User: The target is the uncharacterized protein YqjX from Bacillus subtilis.

Target sequence: MNDHLKRGNLLWEGSRMFLPEHKQSLLERKRLKQKLQKPILDPDKLEEMNQTLCAAMEFAQDITVSCFQDGEIVCCTGKICRYEEFEKAVWIKGDEDQLYKLKLDQVLDIVL

Starting binder: SERRRIIRQLINFLRSLIRKIDSGEPPSIRLAFHFLEIMIREARRNNMRRIIRIARRIIRVLRRGLSKRELERLLRELQQ

Predicted complex (target, then binder):
Amino acid sequence: MNDHLKRGNLLWEGSRMFLPEHKQSLLERKRLKQKLQKPILDPDKLEEMNQTLCAAMEFAQDITVSCFQDGEIVCCTGKICRYEEFEKAVWIKGDEDQLYKLKLDQVLDIVL
Amino acid sequence: SERRRIIRQLINFLRSLIRKIDSGEPPSIRLAFHFLEIMIREARRNNMRRIIRIARRIIRVLRRGLSKRELERLLRELQQ
Repeated sequence: MNDHLKRGNLLWEGSRMFLPEHKQSLLERKRLKQKLQKPILDPDKLEEMNQTLCAAMEFAQDITVSCFQDGEIVCCTGKICRYEEFEKAVWIKGDEDQLYKLKLDQVLDIVL
Repeated sequence: SERRRIIRQLINFLRSLIRKIDSGEPPSIRLAFHFLEIMIREARRNNMRRIIRIARRIIRVLRRGLSKRELERLLRELQQ
């Protein structure tokens, strides 16, 4: 996921390559993503998931997280590297030091 | 196996608690209880009555205070 930072450095090369259809596609994905997230906004479930993430960080546990991201279910197992409160995202380090960025509002399940 | 995972997780939890006691960093007791409730639920699903009993004993130790001696005893029981 360091690609987001590297992509920022490459932005000057690609900034003029944004096509109108690309912007339209991104907006369409955003709307679909919001529709699919409605059933997961139970406040009690969100609180339990947050506590489970915090407990895993506190006691250095591996976790498995499944979430719905860009029309696909992403399942990641590993140690929590970072919790970004402003973006409401968690970074998980999995196999082969692969980093996964998962948004909490898209999480379907968390298993310790 | 699920049973080995549950045991490993509980061992890592006790080791983490003991490290916090040694470093003087107070652990979050609320998060510890939340973790232990998850472990009991998982142990119940796997019919691990010994593990449920150990987890409940850890809860009792935490309710009385952070006794390193008692936590080390429970860690040794898990490793047998």

Advisor: Every structure and effect described here is a computed prediction, not a measurement.

User: Can a mutant with Ser16Val, Leu31Asn, Asn47Gly and Met48Leu out-bind the starting design?

Advisor: Yes, it is predicted to. Binder Leu31 rests against target Cys54, Ala55 and Glu58; Asn31 keeps the first two contacts and hydrogen-bonds to Glu58. Binder Val16, like serine, meets target Phe59, but offers the ring a greasier surface. Binder positions 47 and 48 make no lasting contact. No single mutation can take the credit, and all four enter the working design.

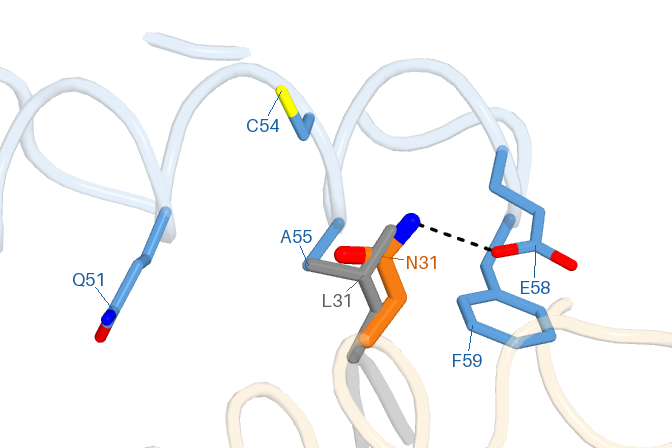
Leu31Asn near target Cys54, Ala55 and Glu58, with the old side chain gray, the new one orange and target residues blue. Throughout, dashed lines are the polar contacts of just the one model drawn; the text goes by what most predictions agree on, which may be fewer bonds.

User: I'm curious whether Asn12Gln holds the target more firmly than the working design does.

Advisor: No, about as firmly in the prediction. Either amide only grazes target Phe59, Ala60 and Gln61, so the extra length seems to add little. Asn12 stays.

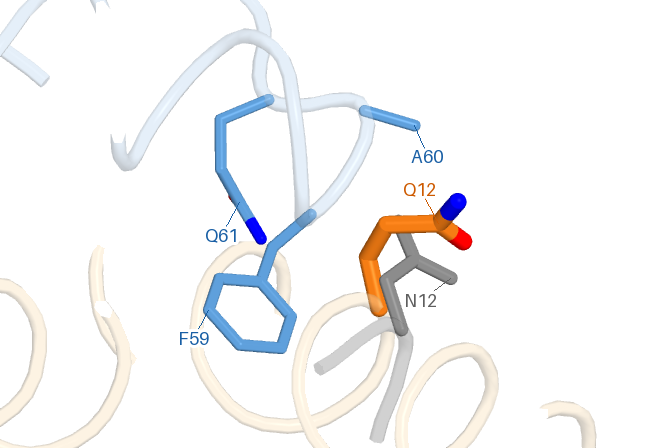
Asn12Gln beside target Phe59, Ala60 and Gln61.

User: Before I order Arg5Val, Gln9Leu, Lys20Arg and Ile38Tyr together, do they hurt binding?

Advisor: Yes, predicted binding suffers badly. Binder Val5 loses arginine's hydrogen bond to the backbone of target Leu112. Binder Leu9 now leans on that leucine, and the bulkier Tyr38 hydrogen-bonds to its backbone. Binder Arg20 keeps the salt bridge to target Glu58 but loses lysine's packing. The lost contacts or crowding around Leu112 could be responsible, and the whole set is dropped.

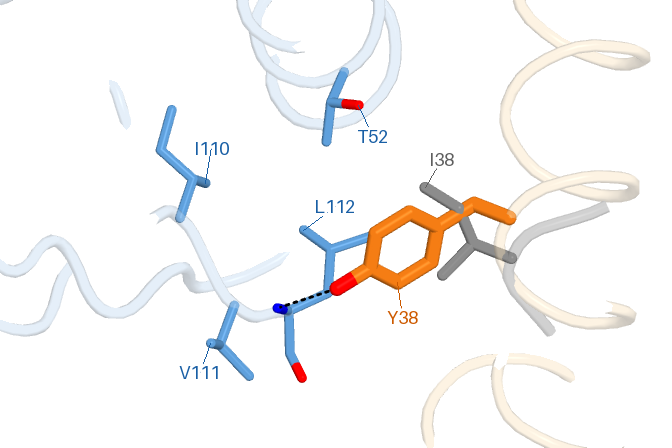
Ile38Tyr with target Thr52, Ile110, Val111 and Leu112.

User: Does Arg3Glu weaken or strengthen the association?

Advisor: It strengthens the modelled association. Neither residue at this first-helix position steadily touches the target, though binder Arg41 gains a salt bridge to target Glu48. Reversing a charge in an arginine-rich stretch may ease repulsion within the binder, but no direct contact explains the gain. Glu3 is kept.

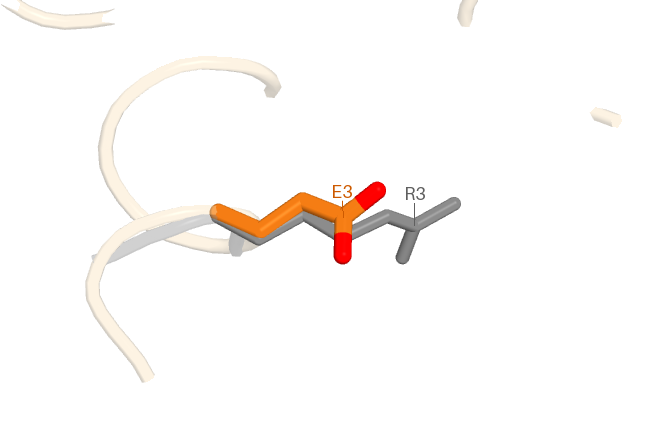
Arg3Glu, with the old binder laid onto the new pose and no target residue near enough to draw.

User: Would Gln9Asn bind better or worse than the working design?

Advisor: Slightly better, by prediction. The shorter residue keeps both the packing and the backbone hydrogen bond with target Gln61. Elsewhere, binder His34 loses a hydrogen bond to target Gln51 and binder Arg41 loses its salt bridge, so the contacts leave this small gain unexplained. Asn9 is carried forward.

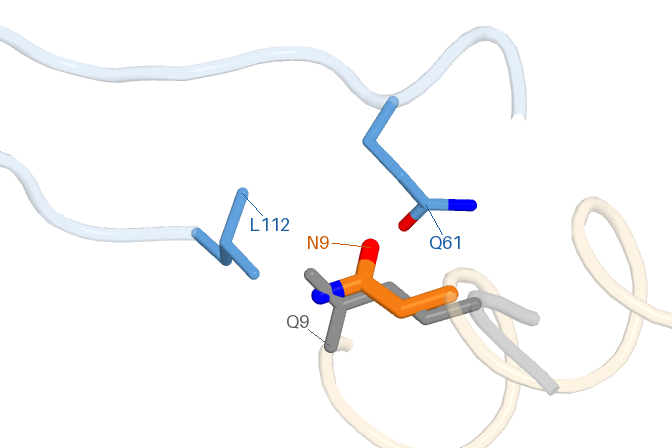
Gln9Asn near target Gln61 and Leu112.

User: Can Ala32Thr out-bind the working design?

Advisor: No, it is predicted to fall short. Both residues sit against target Phe59 from the second helix, but in the mutant, binder His34 loses its hydrogen bond to the backbone of target Thr52. A hydroxyl may be poorly suited to this spot beside an aromatic ring. Ala32 stays.

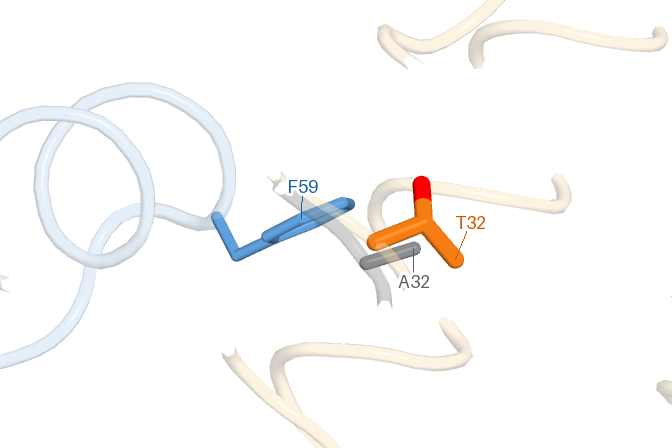
Ala32Thr next to target Phe59.

User: I'd like to know whether His34Asn leaves the target more firmly bound.

Advisor: No, far less firmly in the prediction. Binder His34 lies against target Gln51 and Thr52 and hydrogen-bonds to both the side chain and backbone of Thr52. Asn34 retains only the Gln51 contact, probably because it is too short to replace the ring. His34 stays.

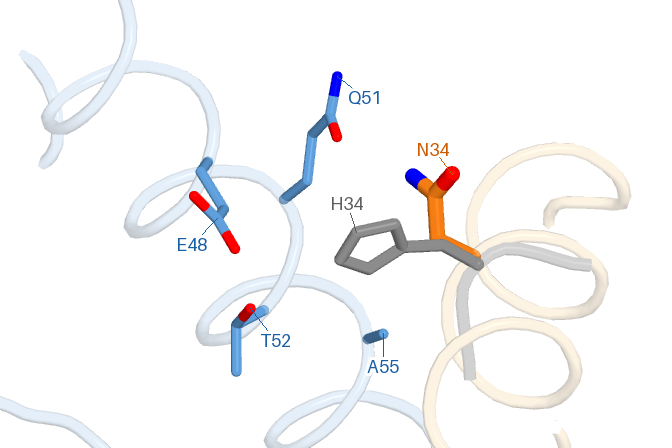
His34Asn with target Glu48, Gln51, Thr52 and Ala55.

User: Before Asn9Ile goes on the order sheet, does it hurt binding?

Advisor: No, its computed effect is essentially neutral. Isoleucine still touches target Gln61 but loses the backbone hydrogen bond. New contacts from binder Phe35 to target Ala55 and Phe59 may compensate. Asn9 remains.

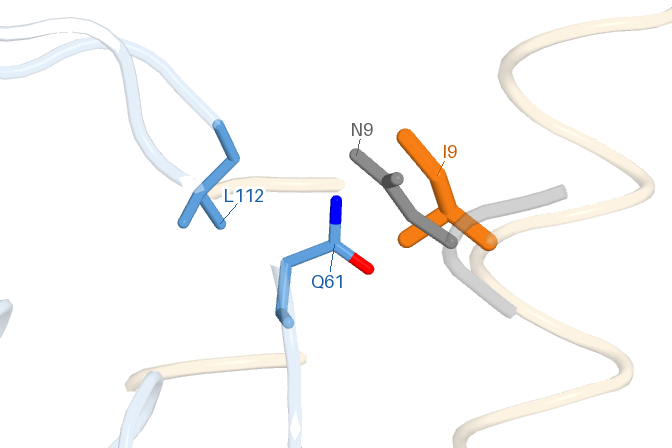
Asn9Ile near target Gln61 and Leu112.

User: Does combining Phe13Tyr, Pro27His, Ala32Val and Ile38Ser weaken or strengthen the association?

Advisor: It greatly weakens the predicted association. In the working design, Phe13 and Ala32 meet target Phe59, Pro27 brushes target Glu58, and Ile38 touches target Thr52 and Leu112. The mutant cannot be placed reliably, so its contacts are unknown. Losing isoleucine's nonpolar bulk is one plausible cause among several. None of these mutations is kept.

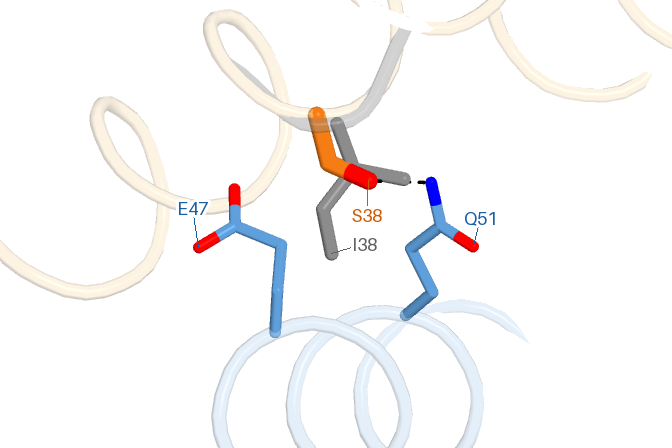
Ile38Ser, with the old binder laid onto the new pose and target Glu47 and Gln51 drawn.

User: Would Ser28Lys bind better or worse?

Advisor: Worse than the working design, as modelled. This binder loop position keeps its backbone hydrogen bond to target Glu58, and lysine adds packing there without forming a salt bridge. The contacts don't explain the loss; perhaps serine suits the loop's shape better. Ser28 stays.

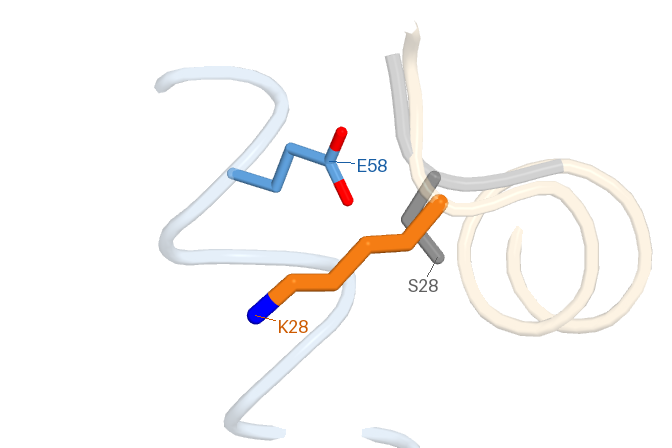
Ser28Lys beside target Glu58.

User: Can Ala32Val alone out-bind the working design?

Advisor: No, the prediction is a tie. Valine preserves the contact with target Phe59. It is about the size of threonine, which suggests that threonine's trouble is polarity more than bulk. The working design keeps Ala32.

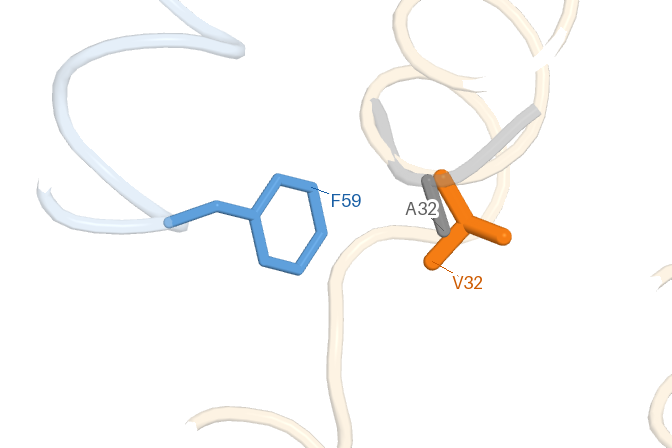
Ala32Val next to target Phe59.

User: I wonder whether Glu42Lys grips the target more firmly.

Advisor: No, the predicted grip is about the same. Binder Glu42 has no steady partner on the target, whereas Lys42 hydrogen-bonds to the backbone of target Leu112. Binder Arg5 loses its own bond there, so one donor seems simply to replace another. Glu42 stays.

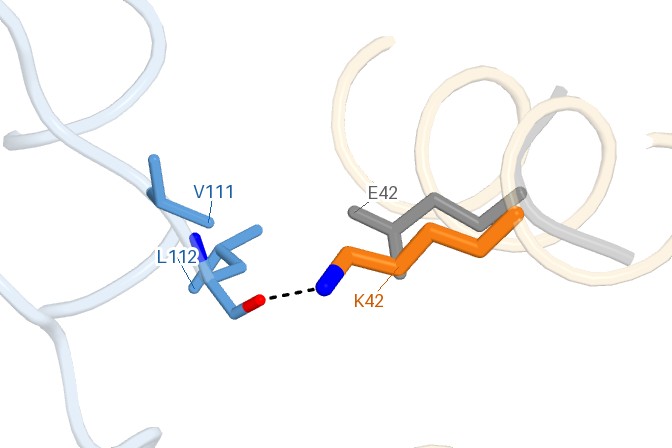
Glu42Lys near target Val111 and Leu112.

User: If I order Arg30Gln, does binding suffer?

Advisor: No, it is predicted to be essentially neutral. Binder Arg30 forms a salt bridge with target Glu47, while glutamine only skims target Gln51. That bridge apparently contributes little, as is common for charge pairs exposed to water. Arg30 remains.

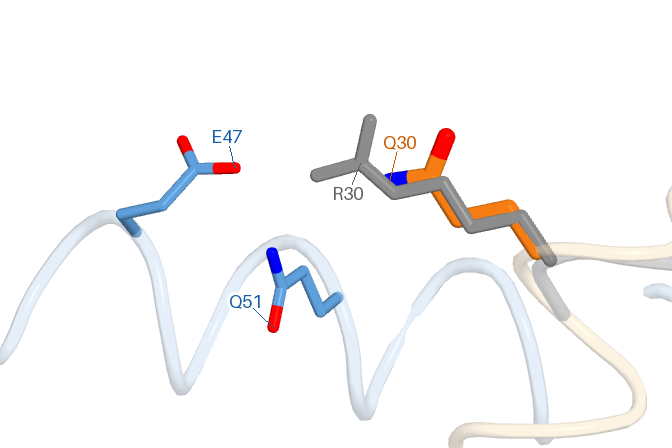
Arg30Gln with target Glu47 and Gln51.

User: Do Asn12Tyr, Phe13Ser, Arg30Asn and Arg41His together weaken or strengthen the association?

Advisor: They weaken it in the prediction. Binder Tyr12 settles against target Phe59, Ala60 and Gln61, which asparagine hardly reaches. Binder Ser13 still meets Phe59, though with much less nonpolar surface to offer than phenylalanine. Binder position 30 loses its bridge to target Glu47, and position 41 its faint contact with target Glu48. The missing Phe13 ring may matter, but no mutant isolates it. The set is dropped.

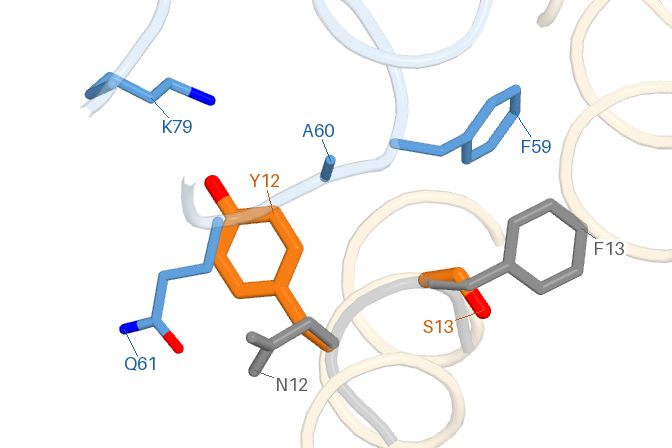
Asn12Tyr and Phe13Ser with target Phe59, Ala60, Gln61 and Lys79.

User: Would Asn31Trp bind better or worse?

Advisor: Neither; predicted binding is about the same. Tryptophan keeps the contacts with target Cys54 and Ala55, and rests against target Glu58 where asparagine makes a hydrogen bond. The added surface may offset the lost bond. Asn31 stays.

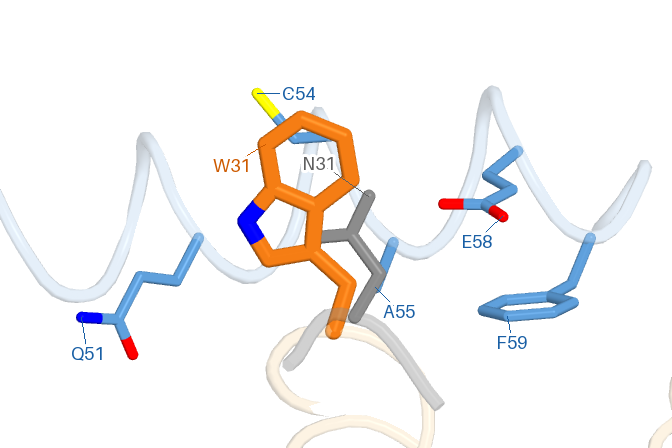
Asn31Trp near target Cys54, Ala55 and Glu58.

User: Which design is best overall?

Advisor: The working design with Arg3Glu, Gln9Asn, Ser16Val, Leu31Asn, Asn47Gly and Met48Leu. It is predicted to bind far better than the start, with a confidently modelled interface.

Final sequence: SEERRIIRNLINFLRVLIRKIDSGEPPSIRNAFHFLEIMIREARRNGLRRIIRIARRIIRVLRRGLSKRELERLLRELQQ

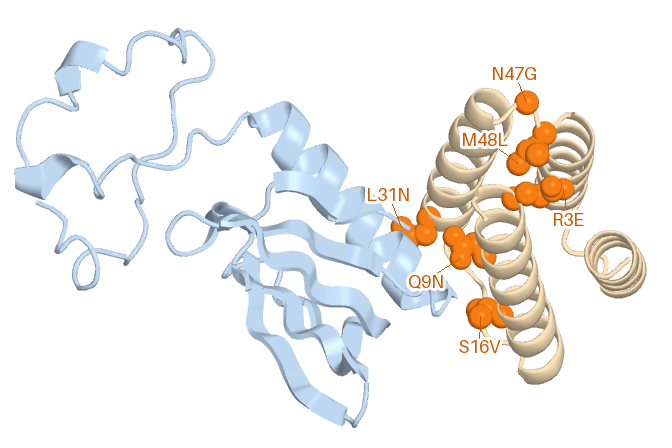
The whole final complex, with the target pale blue, the binder pale orange and side chains that differ from the start as orange spheres.

User: What does this target want from a binder?

Advisor: The predictions favor nonpolar side chains around target Phe59, supplied by binder Phe13, Val16, Leu17 and alanine or valine at 32. Another nonpolar group, binder Phe35, Ile38 and Met39, covers target Leu112, whose backbone accepts a hydrogen bond from binder Arg5. The clearest single preference is for binder His34, hydrogen-bonded to target Thr52. Target Glu58 is met by the binder's Lys20 charge, Asn31 amide and Ser28 backbone.

There is latitude at binder positions 9, 12, 30, 31 and 42, where some substitutions leave predicted binding about level. The predictions argue against asparagine at 34, threonine at 32 and lysine at 28. Less certainly, since the evidence comes from combined mutations, they also discourage trading the nonpolar side chains at 13 and 38 for small polar ones.